# Interface mutations in a minibinder against an enoyl reductase domain-containing protein

The target was an enoyl reductase (ER) domain-containing protein from Alphaproteobacteria.

Target sequence: MKGMTVEYLLNRTHKVQPGEDVLFWAASGGVGQLAGQWGRHLGARMIGVTSGPENCAAILKLGYADAIDRKREDVAARVRELTGGKGVSVVYDSVGAASFEASIKSLARYGLFVSFGATTGEAPPVPPSLLQKSGSLYFTRPTLADYVADRADLLASAAAVFDLVARGVLSVNINQRFPLAEVAAAHRALESGQTTGSTVLIP

Starting sequence of the 71-residue minibinder: SERGRRLAREAVIFFALFSDELSLDEKVDVFLELLDVDEDDFEKALKEIEENYDDPELIEFARSVLEKKRS

In silico complex, binder last:
Amino acid sequence: MKGMTVEYLLNRTHKVQPGEDVLFWAASGGVGQLAGQWGRHLGARMIGVTSGPENCAAILKLGYADAIDRKREDVAARVRELTGGKGVSVVYDSVGAASFEASIKSLARYGLFVSFGATTGEAPPVPPSLLQKSGSLYFTRPTLADYVADRADLLASAAAVFDLVARGVLSVNINQRFPLAEVAAAHRALESGQTTGSTVLIP
Amino acid sequence: SERGRRLAREAVIFFALFSDELSLDEKVDVFLELLDVDEDDFEKALKEIEENYDDPELIEFARSVLEKKRS
Repeated sequence: MKGMTVEYLLNRTHKVQPGEDVLFWAASGGVGQLAGQWGRHLGARMIGVTSGPENCAAILKLGYADAIDRKREDVAARVRELTGGKGVSVVYDSVGAASFEASIKSLARYGLFVSFGATTGEAPPVPPSLLQKSGSLYFTRPTLADYVADRADLLASAAAVFDLVARGVLSVNINQRFPLAEVAAAHRALESGQTTGSTVLIP
Repeated sequence: SERGRRLAREAVIFFALFSDELSLDEKVDVFLELLDVDEDDFEKALKEIEENYDDPELIEFARSVLEKKRS
């Protein structure tokens, strides 16, 4: 889920460019952790939303240029401060209902709202006049199934993710999938120095 | 062998990245299309996976890769 979701969000739903300001919700989650690393690789200024000072510190280490603690800060106001009043060109929002207003307010003129999840419930209905009044915005609700429906796209997406892991651009926590005994086994394999390919770093 | 150990590590990385996004059959097909897997080398990789991981789904993936390669 996480690798190919980040690939299509940052490469295809919106092709993130060097120097771009990007807001990413749930930055401490599995998708958010990869998005920070990938977005930095693309040269974007990734602004992550999470909760609590420990999570904010953690995402900064992963590649987010800025971290917003939604429990302590007004997200939209903070985004405006960080972007010199302009707002971000794109918002990636997996939160839905709870984040909708802040996401709209964080967007620059002509900005794109990417709604790719709804952990707090689906975003409210989006009347066309809201998009007009908020700066001639674009809104999309993508699904992975569409972005990998063509086999060529599926293979390209998987290859792109694997390439960045192999090159050390993305660090994945493979130990979250496996029991503690397998953590010890994975560490022994890494420490043996018997790989001739890429090494997976556990953050 | 070194190549077997490398293929085991690549299979683990691939499975960890895509475990929730693809069906078992899709994972096997994509893995085999992306990686040039020699049957004998991957048989050694499967043994490495079985010895170092206690994850039934990962082991089933690795066994399915070997079975598909043979067919």

All structures and outcomes described here were computed, and none was measured experimentally.

## The second helix and the binder's flanks

The first trial introduced L34V+L35V at the end of the binder's second helix, where L34 had rested against target A158 and A159, and L35 had only grazed target F162. Carrying both mutations, the binder was predicted to attach more firmly, and this variant became the working design. Both valines met target F162, and V34 retained the contact with A159. Binder L17 also gained a backbone hydrogen bond to target G3, although binder D20 lost its salt bridge to target K2. The shorter side chains may have allowed closer seating, but their separate contributions were not resolved.

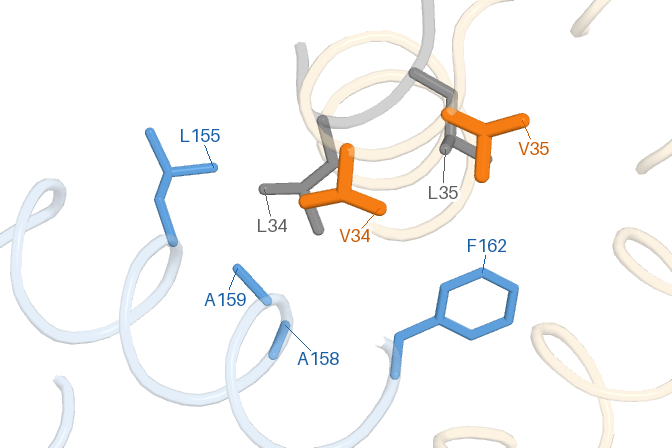
L34V+L35V beside target L155, A158, A159 and F162, with old side chains in gray, new ones in orange and target residues in blue. The close-ups each come from a single predicted structure, whose polar contacts are dashed; the discussion ignores those that don't recur across predictions.

The second trial combined E26W+N52P. Binder E26 had made marginal contact with target L154, as had binder N52 with target A185. The variant showed poorer predicted binding and was set aside. W26 lay against target R151, L154 and L155, but P52 had no stable partner, the binder shifted, and the hydrogen bond to target G3 disappeared. Either the bulky tryptophan or the proline, which lacks the amide hydrogen needed for helical bonding, could have disturbed the fit.

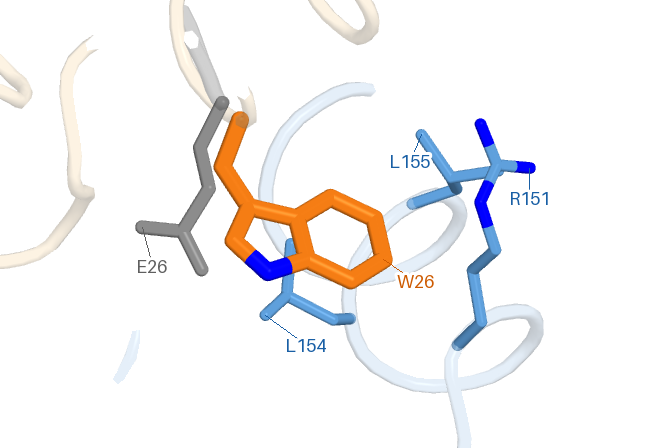
E26W shown with target R151, L154 and L155.

## The first helix and its surroundings

In F14Y+Y53I, two aromatic residues of the binder were replaced: F14, which had contacted target F162, and Y53, which had contacted target F178. This variant was modelled as a far worse binder than the working design and was discarded. In an altered pose, Y14 lay near target G3, V161 and V172, while I53 made no lasting contact. Binder E10 and V12 also lost their respective contacts with target F162 and F178. Placing a hydroxyl in a nonpolar patch and removing the ring at position 53 were both plausible causes.

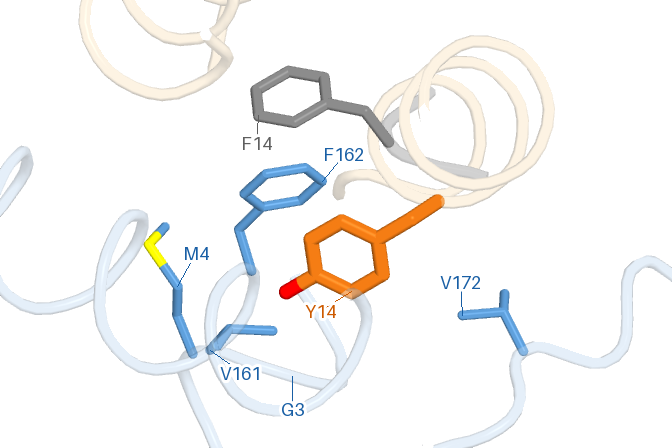
F14Y shown with target G3, M4, V161, F162 and V172.

The next trial, A16K, lengthened a first-helix side chain that had touched target I174. The predicted affinity exceeded that of the working design, and the mutation was carried forward. The binder repositioned, with K16 lying against target V172 and I174 and forming a backbone hydrogen bond to target M1. Binder I13 gained contacts with target F162 and V165. Since the lysine formed no salt bridge, any benefit probably arose from its hydrocarbon stem or from the accompanying rearrangement.

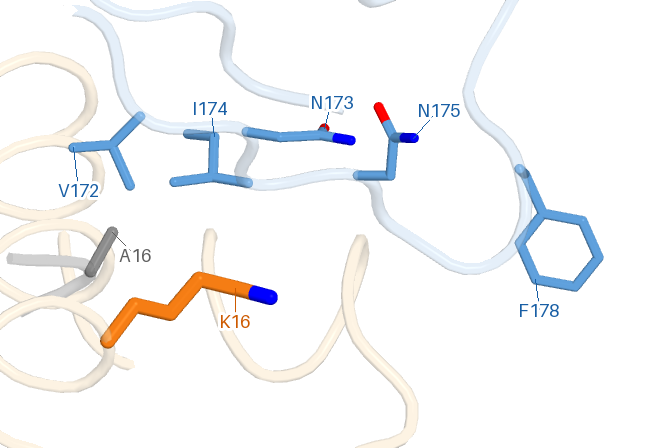
A16K shown with target V172, N173, I174, N175 and F178.

K27L replaced a second-helix lysine that had no persistent contact with the target. Once it was introduced, the binder was expected to bind more tightly, so it joined the working design. L27 likewise stayed out of contact. Elsewhere, binder E51 gained a backbone hydrogen bond to target R177 and binder Y53 met target N175, while binder S19 and D20 lost hydrogen bonds to target M1. Leucine may have altered packing within the binder, but no direct contact explained the gain.

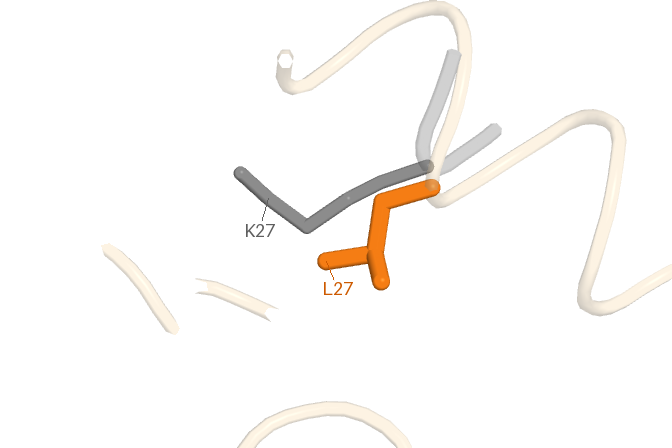
K27L, with no target residue near enough to be drawn.

L17A+E50Q changed binder L17, which had nestled among target V161, F162, V165 and V172, and binder E50, which had brushed target R177. In models of the complex, the variant bound far less favorably than the working design, and it was rejected. A17 preserved the backbone hydrogen bond to target G3 but none of the nonpolar contacts, and Q50 had no consistent partner. An emptied hydrophobic pocket was the likeliest explanation, although L17A was not tested alone.

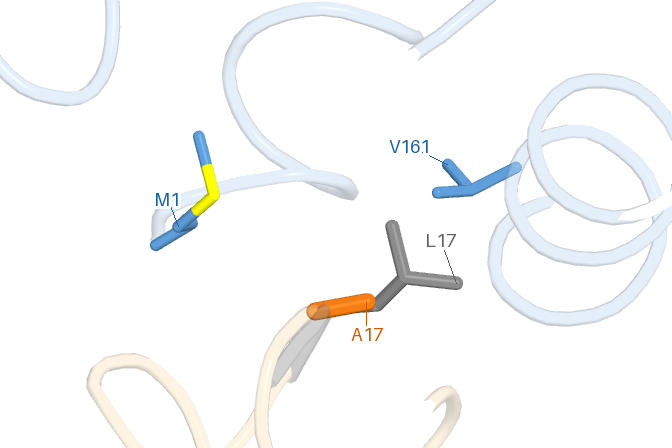
L17A near target M1 and V161, with the old binder superimposed on the new pose.

## The first and third helices

E10N+K47R altered binder E10, which had leaned on target F162, and binder K47, which had no regular target contact. With these mutations, the binder was predicted to attach about as firmly as before, and the working design was retained. N10 still touched F162, R47 remained unengaged, and binder D20 gained a contact with target M1. The negative charge at position 10 appeared dispensable, as might be expected beside an uncharged ring.

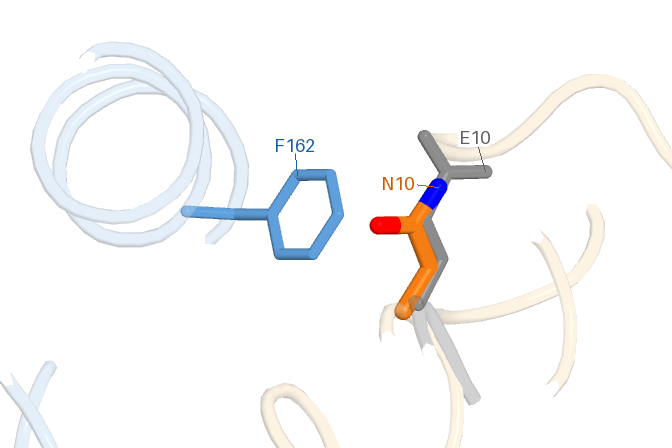
E10N shown with target F162.

E48I placed a hydrophobic side chain in the third helix, where the glutamate had lacked a stable target partner. The variant showed essentially unchanged computed binding and was not kept. I48 reached target I202, and binder I13 gained a contact with target I174. These additions may have buried too little surface to matter.

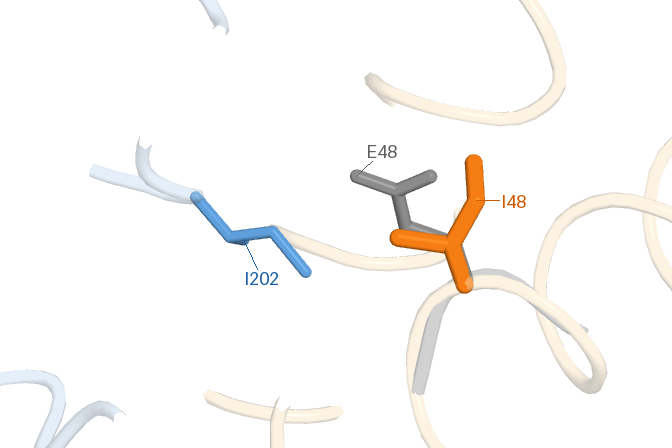
E48I near target I202, with the old binder superimposed on the new pose.

E10N was then tested alone, again replacing the glutamate beside target F162. It was predicted to be about as good a binder as the working design, which remained unchanged. The asparagine preserved the F162 contact, and binder D20 again met target M1. This argued against opposing effects having cancelled in the earlier pairing with K47R.

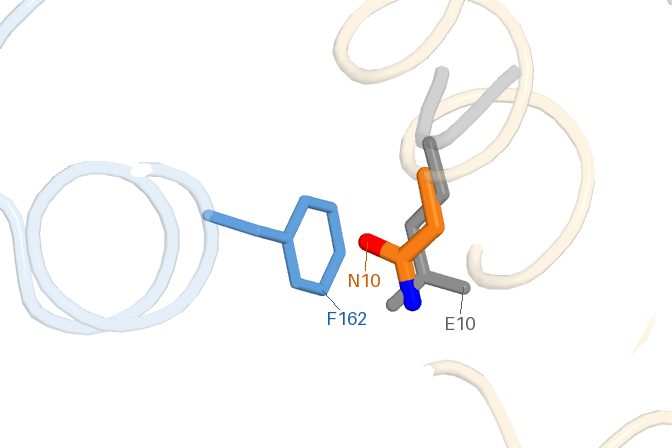
The single mutation E10N beside target F162.

K16A restored the starting alanine in place of a lysine that now lay along target V172, N173 and I174 and hydrogen-bonded to the backbones of target N173 and M1. The predicted affinity roughly equalled that of the working design, and K16 was retained. A16 kept only the backbone bond to M1, while binder V12 and F15 gained contacts with target F178. This alternative packing may have compensated. The earlier advantage of lysine thus seemed to depend on context, since the binder had acquired K27L in the meantime.

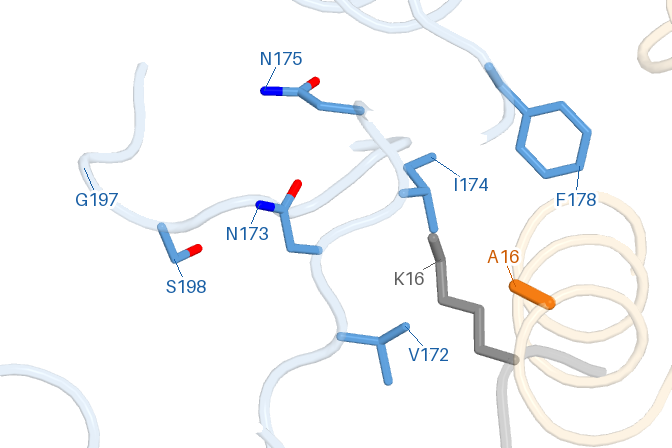
K16A shown with target residues including V172, N173, I174 and F178.

E10Y exchanged the glutamate touching target F162 for an aromatic residue. With tyrosine in place, the binder was expected to bind much as before, and the mutation was not adopted. Y10 contacted both F162 and A166 of the target, but binder K16 lost contact with target I174, and binder L17 with target F162. Together with E10N, the result suggested that position 10 tolerated quite different side chains.

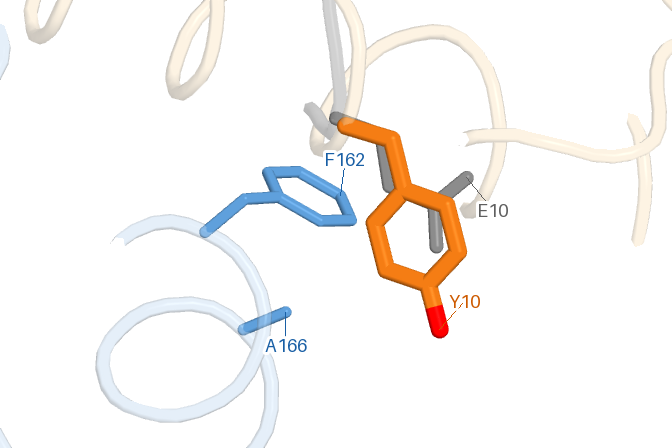
E10Y shown with target F162 and A166.

D40E lengthened an acidic third-helix residue that had made no sustained contact with the target. In the modelled complex, the variant bound about as favorably as the working design, and it was not carried forward. E40 also found no partner. Binder E51 lost its hydrogen bond to target R177 and binder Y53 parted from target N175, suggesting that neither interaction was essential.

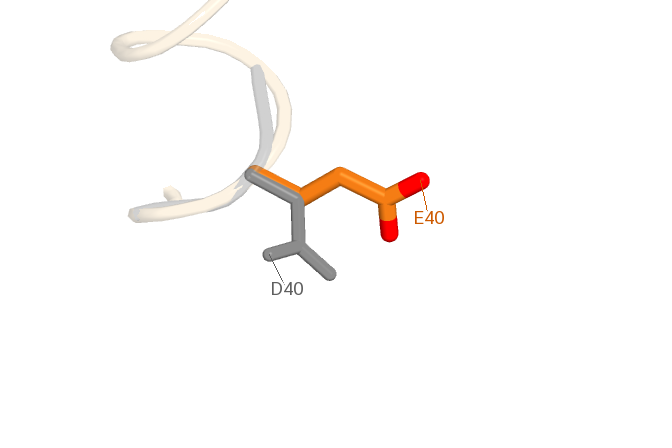
D40E, with the old binder superimposed on the new pose and no target residue close enough to show.

K16M+L17A changed neighboring residues in the first helix. Binder K16 had run along target V172 to I174, and binder L17 had occupied the pocket lined by target V161, F162, V165 and V172. Carrying the pair, the binder was predicted to attach far less firmly, and the variant was dropped. The binder moved, with M16 meeting target I174 and F178 and A17 only skimming target M1 and V165. Both variants containing L17A had now fared very poorly with different partners, which strengthened the inference that the pocket needed filling without isolating the cause.

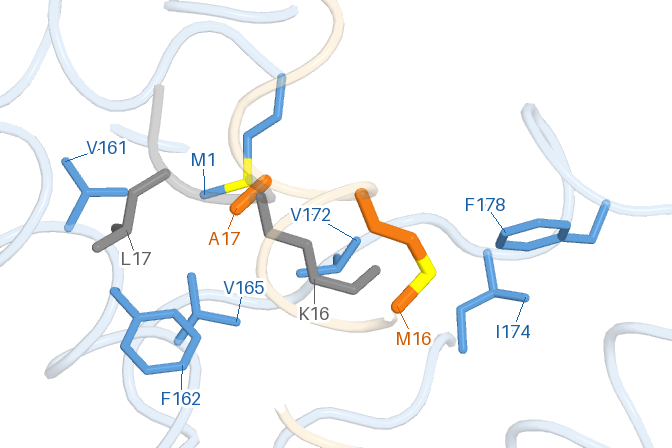
K16M+L17A shown with target M1, V161, F162, V165, V172, I174 and F178.

## The edges of the interface

E50K+E51Q removed two negative charges from the third helix. Binder E50 had lightly touched target R177, and binder E51 had formed a backbone hydrogen bond to it. The variant was computed to be about as good a binder as the working design and was not retained. K50 had no enduring contact, while Q51 only grazed target F178 and R188. Despite the nearby arginine, these acidic residues apparently contributed little as a pair.

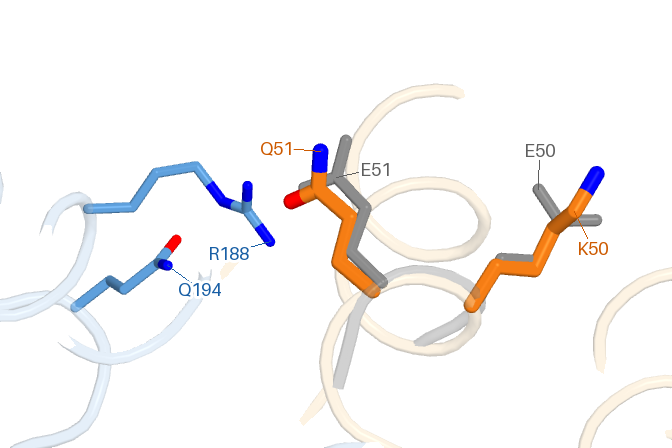
E50K+E51Q near target R188 and Q194, with the old binder superimposed on the new pose.

L22F enlarged a residue in the loop after the first helix, where leucine had rested on target M4. The predicted affinity trailed that of the working design, so leucine was kept. F22 contacted both M4 and L154 of the target, but binder K16 lost packing against target V172 and N173, and binder E51 lost its hydrogen bond to target R177. The larger, more rigid ring may have gained its local contact at the expense of the fit elsewhere.

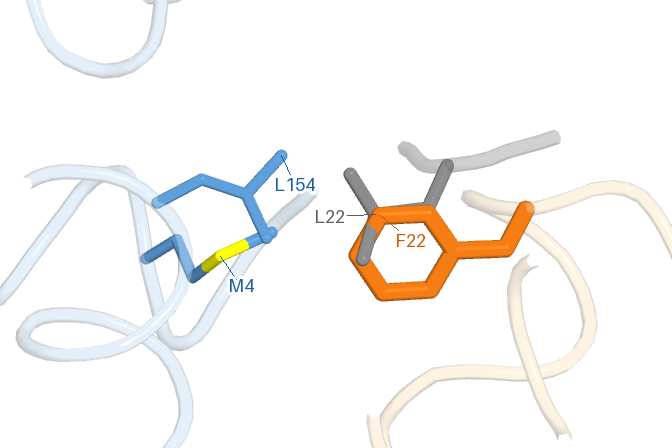
L22F shown with target M4 and L154.

K47R was tested alone at a third-helix position where lysine had no dependable target contact. Its predicted affinity approximately matched that of the working design, which was left as it stood. R47 did not engage the target either, consistent with a conservative exchange outside the interface. A salt bridge appeared between binder D54 and target R177 without evident benefit.

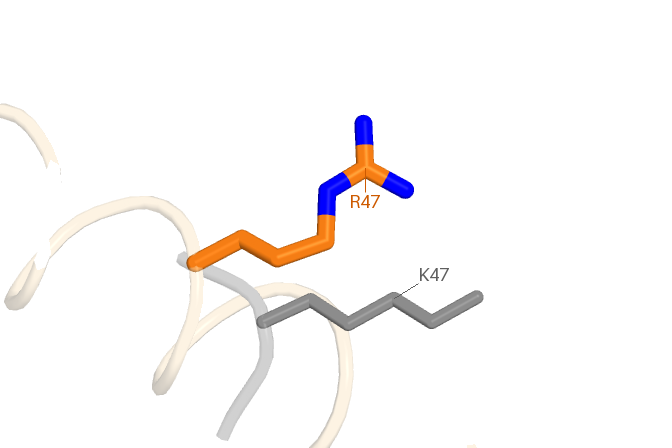
K47R, with no target residue near enough to be drawn.

## What the target favored

The best design overall carried A16K+K27L+L34V+L35V. It was predicted to bind far better than the starting design, and its interface was modelled with confidence.

Final sequence: SERGRRLAREAVIFFKLFSDELSLDELVDVFLEVVDVDEDDFEKALKEIEENYDDPELIEFARSVLEKKRS

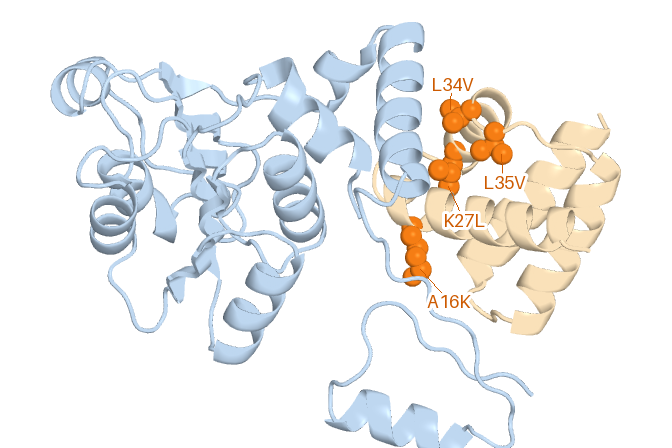
The whole final complex, with the target in pale blue, the binder in pale orange and side chains that differ from the start as orange spheres.

The predictions favored a hydrophobic face on the binder's first helix. At its center, L17 filled the pocket formed by target V161, F162, V165 and V172. Binder I13 and F14 also covered target F162, and binder F18 lay against target G3, M4, A158 and V161. From the second helix and the adjoining loop, a pair of valines at positions 34 and 35 was preferred to leucines beside target A159 and F162. Leucine was also favored over lysine at binder position 27, apparently indirectly.

Polar interactions bordered this core. Binder E21 hydrogen-bonded to the backbone of target G3, M4 and T5, and binder E33 formed a salt bridge with target R151, although neither position was varied. Binder position 16 accepted lysine or alanine in the final background, and position 10 accepted glutamate, asparagine or tyrosine. The tested changes at binder positions 40, 47, 48, 50 and 51 offered no predicted gain.

The predictions disfavored phenylalanine at binder position 22, both variants that shortened L17 to alanine, and the pairs F14Y+Y53I and E26W+N52P. Overall, they favored keeping the central pocket filled and the surrounding nonpolar side chains at positions 22, 34 and 35 modest in size, since extra contacts at the margins did not by themselves improve predicted binding.